Client: The target is a DUF2267 domain-containing protein from Sphingomonadales.

Target sequence: MVGNRSRTYRLHLSSEGTDLFLACHYRLARIARSFIPYGATLSVALLLMGSVDTDELVAELTMPSLKKLVGNEEHYVGASAQLKPFAGAILERIAASDHIDARPTVAKLHVAAIAIMAASEDRALARAFQRLSGAFQQG

Starting nanobody, with both chains numbered sequentially: QVQLVESGGGLVQPRGSLRLSCAASGFTSSILYMSWYRQAPGKEREMVSTIVITSSFKNYSDSVKGRFTISRDNAKNTVYLHMNSLKPEDTAVYYCNAFTLPESPWGQGTQVTVSS

In silico complex, binder last:
């Protein structure tokens, strides 16, 4: 069994979604004081989303305006293979709530995570970044 | 020139309410999110609330959740902070911030004083 391997994640973003992702990446890179991989930004975004109460997360995922961050720009980032089952667990928590008519697409989940990260303060980003090696080995 | 114009600060009694406004102008790049921060004497500047402009996602610090509400004008780059159930601990200079990719300017701040 392959442990903490990397895999590629595909993002489907509008230009607004791409700009928001880049804003998150910029902030995280400044906190880290280094050139970080783009996959670290997606990983922090998903970690932060995993900590959001289910009711708040369903509210974000059901906002019609969220789709404005989804679009036709395809971007590929490398991150821990464990990020996929982590995102899957979030989807299962949402499905169990019965407050959502349809299972959100992975694309919607990604942009919700990016929006949550953008609205989070720097110390939350810093704490999530330090957790990356413990939560998702990058090796 | 890029400008953030804050208004609505003042002196208020405990349990009172205020509405702060921040109007953004002069931006050539899209504003991605707007935030309110505050700084009390002798303390570090702290986030109060942020709204992501495109998705309208809103976040609040724990100290203000349930008491403060951030909102925006649909047609303008203007955000409001509706402050209810004010406490002396809310006394601070409140700063508006707008984030674009090339820059993240701050307003000059507006004083909120909650006195007993």
């Amino acid at each position: 069994m392959v442990g903490n391997r990397s895999r590629t994640y595909r993002l489907h973003l509008s230009s607004e979604g791409t700009d928001l992702f880049l804003a998150c990446h910029y902030r995280l890179a400044r906190i880290a004081r280094s050139f970080i991989p783009y996959g670290a930004t997606l990983s922090v975004a998903l970690l932060l989303m995993g900590s959001v109460d289910t009711d708040e997360l369903v509210a974000e995922l059901t906002m019609p305006s969220l789709k404005k961050l989804v679009g036709n720009e395809e971007h590929y980032v490398g991150a821990s293979a464990q990020l996929k089952p982590f995102a899957g667990a979030i989807l299962e928590r949402i499905a169990a709530s019965d407050h959502i008519d349809a299972r959100p697409t992975v694309a919607k989940l990604h942009v919700a995570a990016i929006a949550i990260m953008a609205a989070s303060e720097d110390r939350a980003l810093a704490r999530a970044f330090q957790r990356l090696s413990g939560a998702f080995q990058q090796g | 020139q890029v400008q953030l114009v804050e208004s609505g600060g003042g002196l208020v009694q405990p349990r009172g309410s205020l509405r702060l406004s921040c109007a953004a102008s002069g931006f050539t790049s899209s504003i991605l999110y707007m935030s309110w921060y505050r700084q009390a004497p002798g303390k570090e500047r702290e986030m109060v609330s942020t709204i992501v402009i495109t998705s309208s996602f809103k976040n609040y610090s724990d100290s203000v959740k349930g008491r403060f509400t951030i909102s925006r004008d649909n047609a303008k780059n203007t955000v409001y902070l509706h402050m209810n159930s004010l406490k002396p601990e809310d006394t601070a200079v409140y700063y508006c911030n707008a984030f674009t990719l090339p820059e993240s300017p701050w307003g000059q701040g507006t004083q909120v004083t909650v006195s007993s």

Consultant: All structures and outcomes here are computed predictions, and none has been confirmed by experiment.

Client: The binder's Ser55, in CDR2, touches the target's Leu66 and hydrogen-bonds through its backbone to the target's Ser65. Is the S55W variant predicted to bind worse?

Consultant: Yes, far worse. The variant cannot be placed reliably on the target. Tryptophan's double ring probably needs more room than this close approach allows.

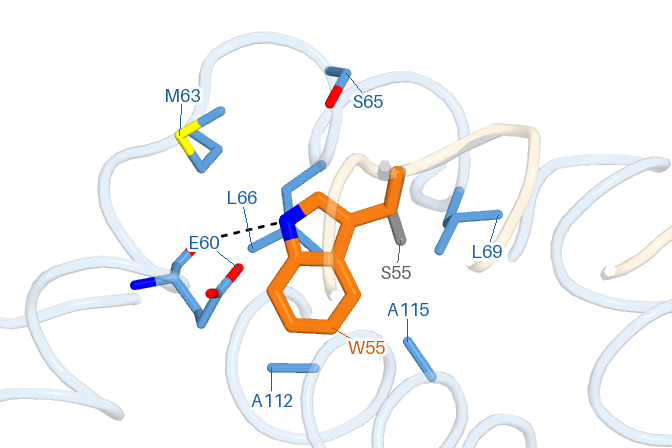
S55W near the target's Ser65, Leu66 and Leu69, with the old side chain gray, the new one orange and target residues blue. In every panel, a dashed line is a polar contact in that particular model; the discussion ignores those that don't recur across predictions.

Client: Evaluate S55L, at that same serine beside the target's Ser65 and Leu66, against the running best.

Consultant: It probably underperforms by a wide margin, again with no dependable binding arrangement. Leucine might seem a natural partner for the target's Leu66, but even it may be too bulky here.

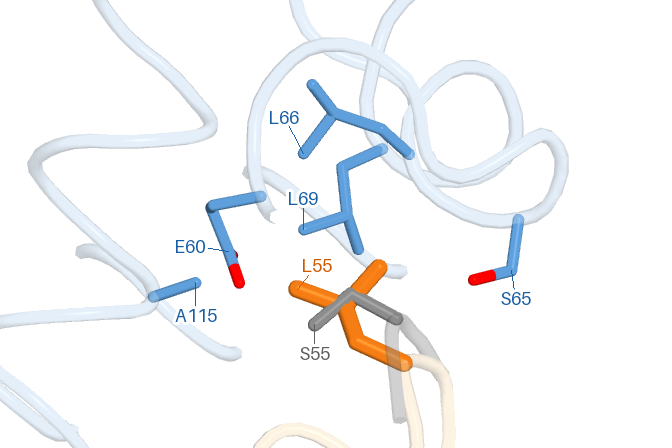
S55L near the target's Ser65, Leu66 and Leu69.

Client: Take S55T with F57M. The binder's Phe57 rests against the target's Glu60, Ala115, Ile116 and Ala119. Which is predicted to bind more tightly, this variant or the running best?

Consultant: Neither; they look equivalent, so the starting design stays. Thr55 keeps the serine's contacts and adds the target's Leu69, suggesting that a small side chain still fits. Met57 loses the target's Ala119, while the binder's Leu32 and Val52 lose the target's Leu20 and Ala115, respectively. Gains and losses may cancel.

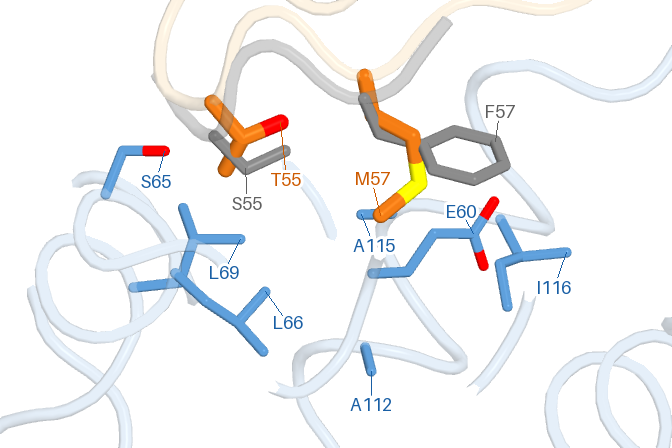
S55T and F57M among the target's Glu60, Ser65, Leu66, Leu69, Ala115 and Ile116.

Client: The binder's Ser56 only grazes the target's Met63 and Ser65. Would you expect S55K with S56K to loosen the binder's hold?

Consultant: Yes, the predicted hold loosens greatly, and no clear docking emerges. A long, charged lysine at 55 fits the pattern of large residues faring badly there, though the second lysine may contribute.

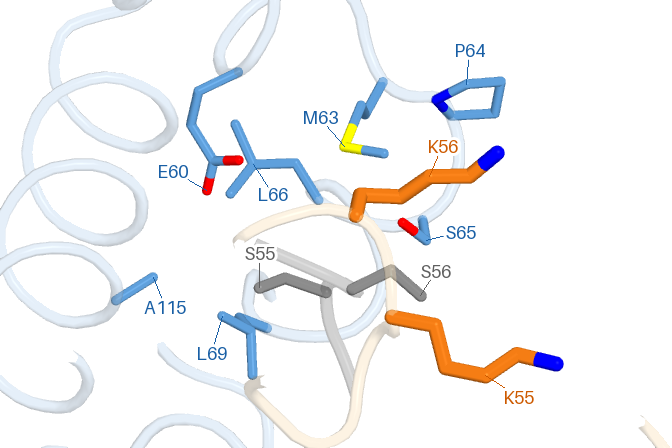
S55K and S56K, laid onto the earlier design's pose, near the target's Met63, Ser65 and Leu66.

Client: The binder's Tyr33, in CDR1, lies against the target's Ala118. Is Y33R, together with S56T at that lightly touching serine, predicted to be an improvement?

Consultant: No, a large step backward, with the binder's position left uncertain. Arginine trades an aromatic ring for a positive charge near the target's Arg27, which could be unfavorable, but its effect cannot be separated from the threonine's.

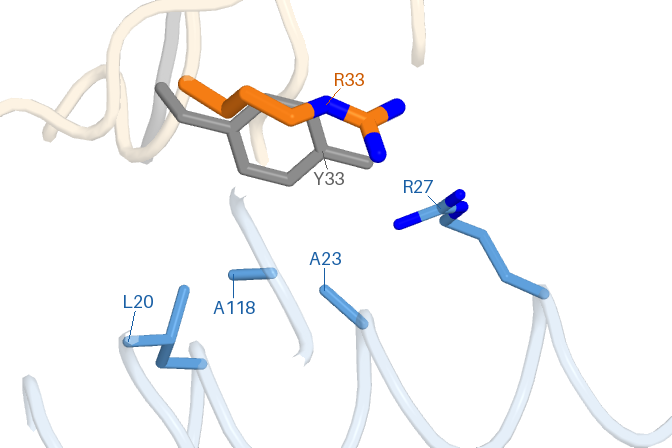
Y33R near the target's Leu20, Ala23, Arg27 and Ala118.

Client: The binder's Val52 sits against the target's Leu20 and Ala115. Which better describes the V52S variant in the predictions: a stronger binder or a weaker one?

Consultant: A much weaker one, with no trustworthy fit to the target. Valine covers a nonpolar patch, and the smaller, polar serine probably leaves a gap while burying a hydroxyl.

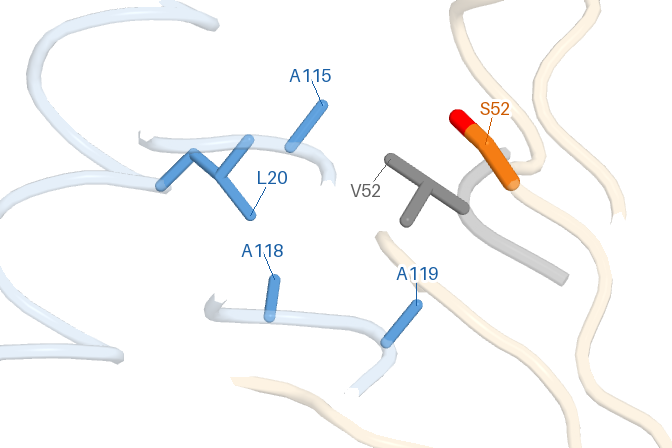
V52S near the target's Leu20, Ala115, Ala118 and Ala119.

Client: Now V52A comes with F99W. The binder's Phe99, in CDR3, meets the target's Ala23, Tyr26 and Arg27. Is this variant expected to bind worse?

Consultant: Yes, much worse, and the model settles on no convincing complex. Alanine, like serine, may underfill position 52, or tryptophan may crowd the target's helix. Either could be responsible.

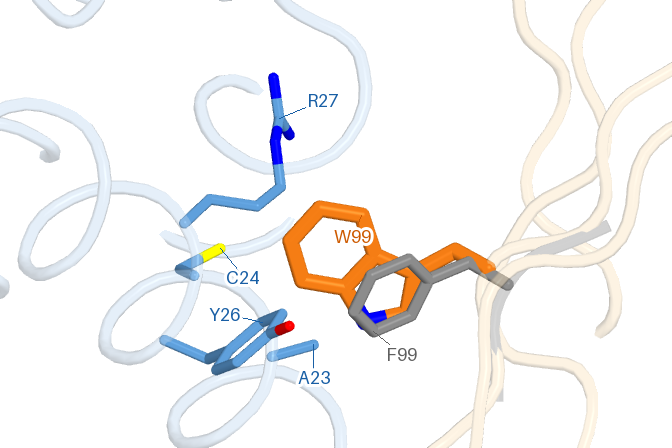
F99W, laid onto the earlier design's pose, beside the target's Ala23, Tyr26 and Arg27.

Client: The binder's Pro102, also in CDR3, has no consistent contact with the target. How does P102A compare with the running best?

Consultant: It probably outperforms it, and becomes the new running best. Ala102 makes no lasting contact either, so contacts do not explain the gain. Removing proline's backbone constraint might let the loop settle more comfortably.

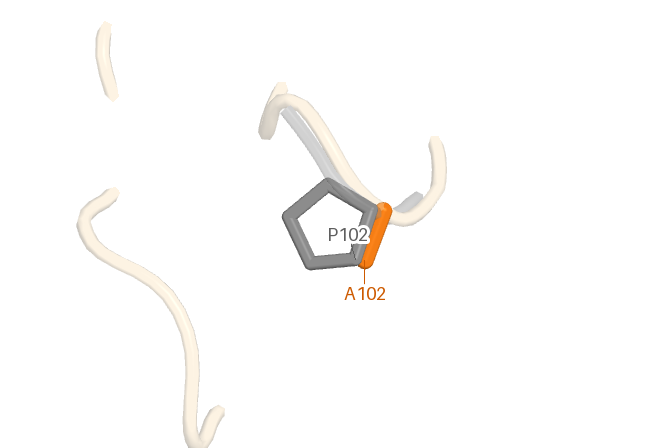
P102A, with no target residue close enough to be drawn.

Client: The binder's Asn59 touches the target's Ala119 and hydrogen-bonds to its backbone, while the binder's Leu101 meets the target's Asp19, Leu22 and Ala23. Which is modelled to bind more tightly, the N59D and L101V variant or the running best?

Consultant: The running best, by far; the variant's placement is unresolved. Aspartate lacks asparagine's hydrogen-bond donor and brings negative charge near the target's Glu121, while valine has less reach than leucine. Both are plausible costs.

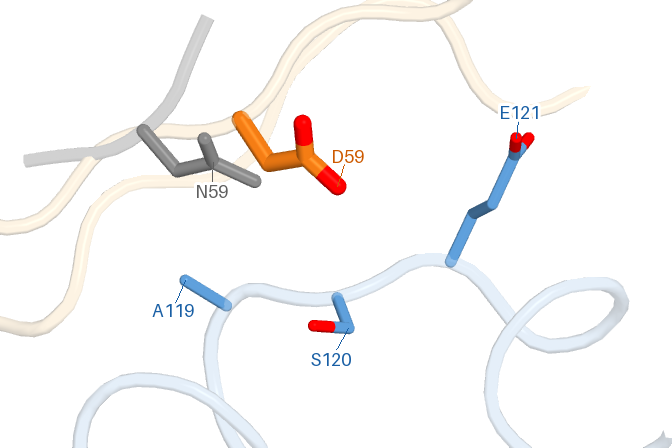
N59D near the target's Ala119, Ser120 and Glu121.

Client: Would you expect S56R, at the serine that skims the target's Met63 and Ser65, to loosen the hold?

Consultant: Yes, it is predicted to loosen. Arg56 leans on the target's Met63 but forms no salt bridge. That contact may not repay the cost of confining a long, charged side chain.

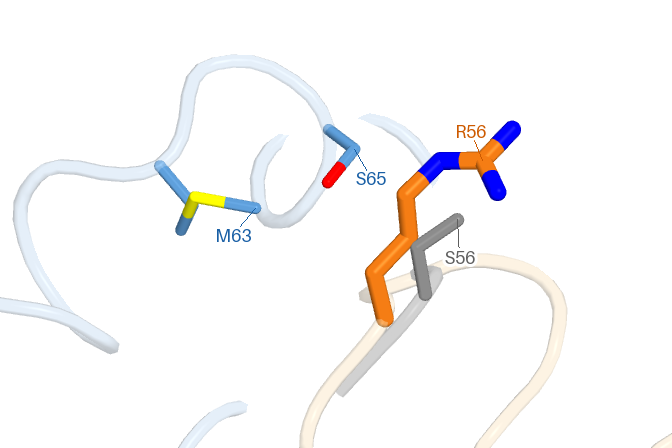
S56R beside the target's Met63 and Ser65.

Client: Is I53S with F99Y a predicted improvement? The binder's Ile53 makes no regular target contact, and its Phe99 spans the target's Ala23, Tyr26 and Arg27.

Consultant: No, a step backward. Ser53 also stays clear of the target, and Tyr99 retains only Ala23. The added hydroxyl may shift the ring away from its other partners, although losing isoleucine could also unsettle CDR2.

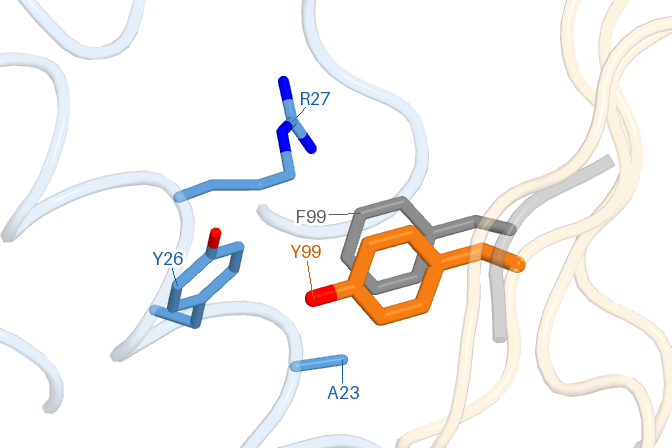
F99Y beside the target's Ala23, Tyr26 and Arg27.

Client: In the running best, the binder's Tyr33 touches the target's Ala118 and hydrogen-bonds to its Arg27, while the binder's Ser104 has no steady partner. Do Y33W and S104R make a stronger or a weaker predicted binder?

Consultant: A stronger one, and both replacements carry forward. Trp33 gives up the hydrogen bond but lies against the target's Leu20, Ala23, Arg27 and Ala118, and Arg104 reaches the target's Tyr26. The broader ring plausibly covers more nonpolar surface, and arginine often sits well against aromatic rings. Neither can take the credit alone.

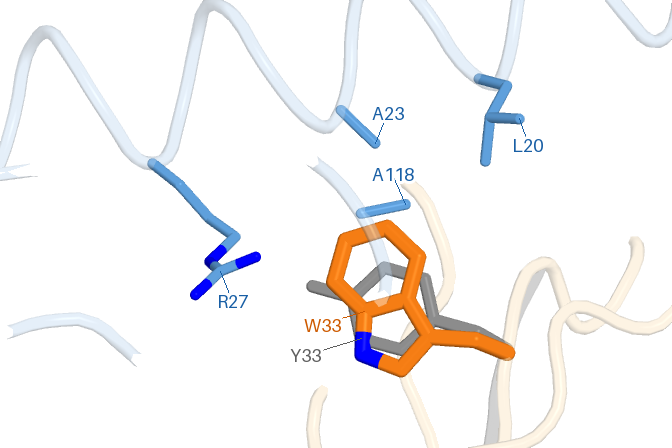
Y33W among the target's Leu20, Ala23, Arg27 and Ala118.

Client: The binder's Leu32 touches the target's Asp19, and its Phe99 still meets the target's Ala23, Tyr26 and Arg27. Is the L32I and F99K variant predicted to bind worse?

Consultant: Yes, far worse, without a credible bound arrangement. Lysine removes the ring and puts positive charge near the target's Arg27, a likely penalty. Isoleucine's different branching may matter too.

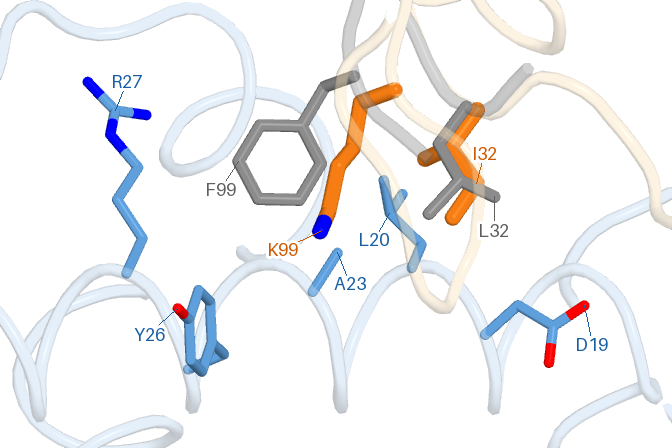
L32I and F99K near the target's Asp19, Leu20, Ala23, Tyr26 and Arg27.

Client: Evaluate F99L with L101I. Between them, the binder's Phe99 and Leu101 cover the target's Asp19, Leu22, Ala23, Tyr26 and Arg27.

Consultant: The variant probably falls far short of the running best, and where it would sit is unclear. Both replacements are hydrophobic, so shape seems to matter: leucine lacks a flat ring, and isoleucine branches closer to the backbone. The blame cannot be divided.

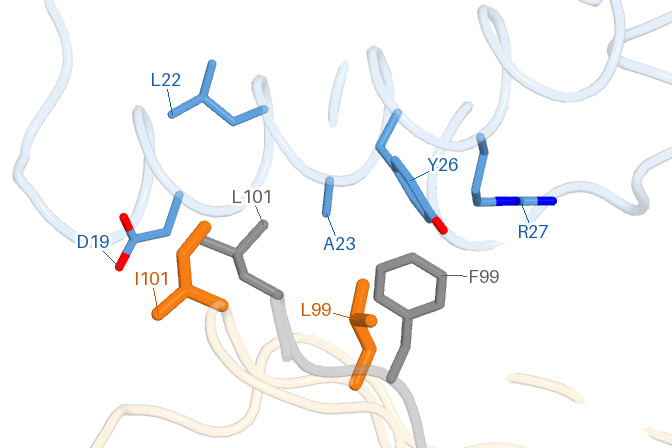
L101I and F99L along the target's Asp19, Leu22, Ala23, Tyr26 and Arg27.

Client: The binder's Thr54 touches the target's Glu16, Lys68 and Leu69, and its Phe57 the target's Glu60, Ala115, Ile116 and Ala119. Which has the tighter predicted binding, the T54V and F57Y variant or the running best?

Consultant: The variant, which takes over as the running best. Both positions keep their partners, and Tyr57 adds a hydrogen bond to the target's Glu56. Its hydroxyl can satisfy an acidic group while the ring stays in place, and valine may suit the target's Leu69 better than threonine. Either or both could explain the gain.

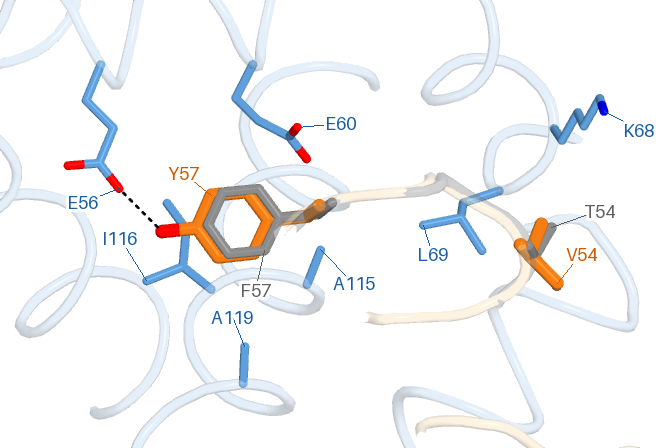
F57Y and T54V near the target's Glu56, Glu60, Lys68, Leu69 and Ile116.

Client: Would you expect S56L to loosen the hold? The binder's Ser56 still just brushes the target's Met63 and Ser65.

Consultant: No, the predicted hold is about unchanged, and the serine stays. Leu56 rests on the target's Ser65. This position seems peripheral, accepting leucine more readily than arginine without rewarding the extra bulk.

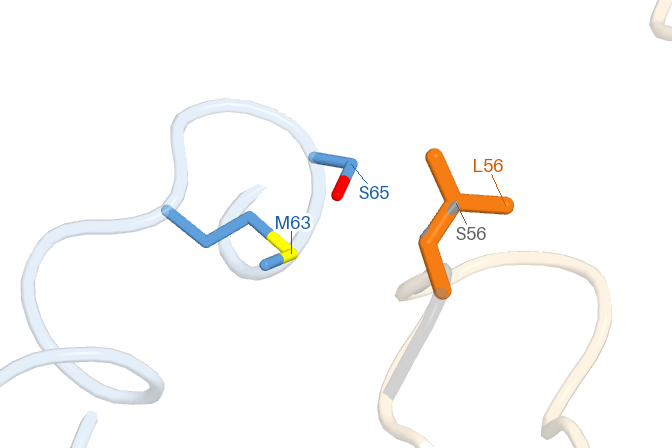
S56L beside the target's Met63 and Ser65.

Client: Is Y57G with L101Y a predicted improvement? The binder's Tyr57 bonds to the target's Glu56 and covers its Glu60, Ala115, Ile116 and Ala119, while the binder's Leu101 meets the target's Asp19, Leu22 and Ala23.

Consultant: No, a big step backward. Gly57 makes only glancing contact with the target's Glu60 and Met63. Tyr101 keeps leucine's partners and adds a hydrogen bond to the backbone of the target's Asp19. Elsewhere, the binder's Val52 gains the target's Ala118, and its Phe99 loses the target's Arg27. Stripping the side chain from 57 is the likeliest cost, though it is not isolated.

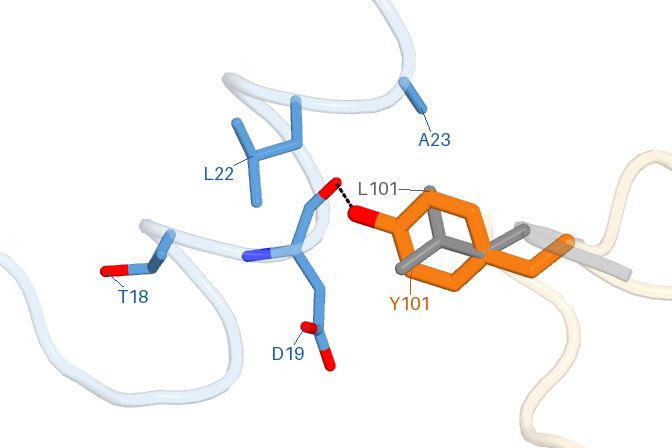
L101Y beside the target's Thr18, Asp19, Leu22 and Ala23.

Client: The binder's Val54 touches the target's Glu16, Lys68 and Leu69. Does V54H give a stronger or a weaker predicted binder?

Consultant: Neither; it is about equivalent, so valine stays. His54 hydrogen-bonds to the target's Glu16, makes backbone hydrogen bonds with its Ser65 and Leu66, and lies against its Ser65, Lys68 and Leu69. The binder's Ser30, Leu32 and Val52 gain contacts too, but its Ser55 loses the target's Ser65, Leu66 and Leu69. The loop appears to exchange one set of interactions for another.

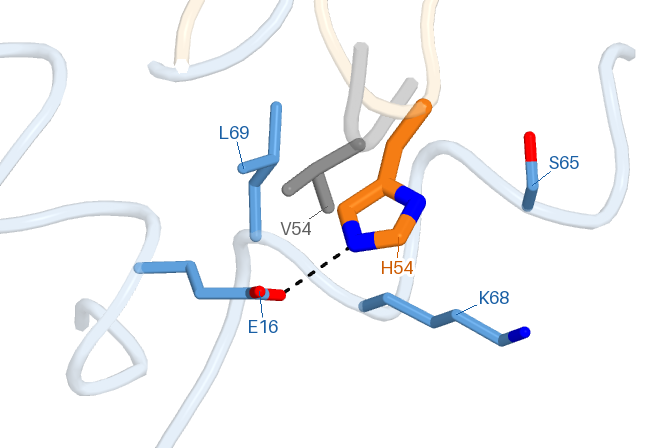
V54H near the target's Glu16, Ser65, Lys68 and Leu69.

Client: Which design is best overall?

Consultant: The one carrying Y33W, T54V, F57Y, P102A and S104R. It is predicted to bind far better than the start, with a confidently modelled interface.

Final sequence: QVQLVESGGGLVQPRGSLRLSCAASGFTSSILWMSWYRQAPGKEREMVSTIVIVSSYKNYSDSVKGRFTISRDNAKNTVYLHMNSLKPEDTAVYYCNAFTLAERPWGQGTQVTVSS

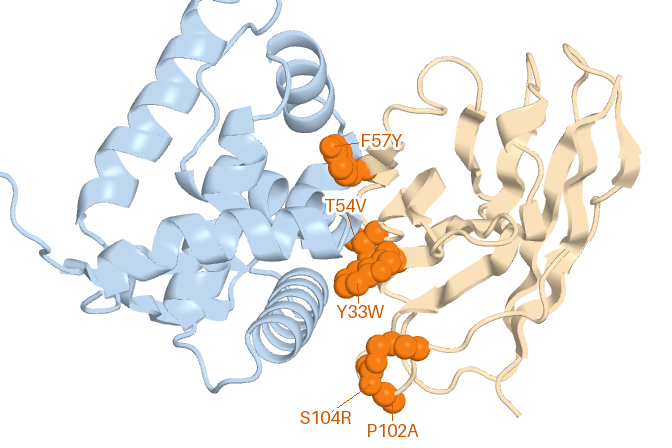
The whole final complex, with the target pale blue, the binder pale orange and side chains that differ from the start as orange spheres.

Client: What does this target want from a binder?

Consultant: The predictions favor closely fitted nonpolar and aromatic side chains against its helices, with a few well-placed hydrogen bonds. In CDR2, that means Val52 on the target's Leu20 and Ala115, a small serine or threonine at 55, Tyr57 spanning the target's Ala115, Ile116 and Ala119 while bonding to its Glu56, and Asn59 bonding to the backbone of its Ala119. Position 54 accepts valine or histidine.

Along the target's helix from Asp19 to Arg27, the favored binder has Trp33, Phe99, Leu101 and Arg104, with Ala102 helping for reasons the contacts do not show. Several of these preferences rest on paired replacements, so their individual weights are uncertain.

The predictions argue most directly against bulk at binder position 55, serine at 52 and arginine at 56. From paired replacements, they also caution against glycine at 57, positive charge at 33 or 99, aspartate at 59, and even conservative swaps of Phe99 and Leu101.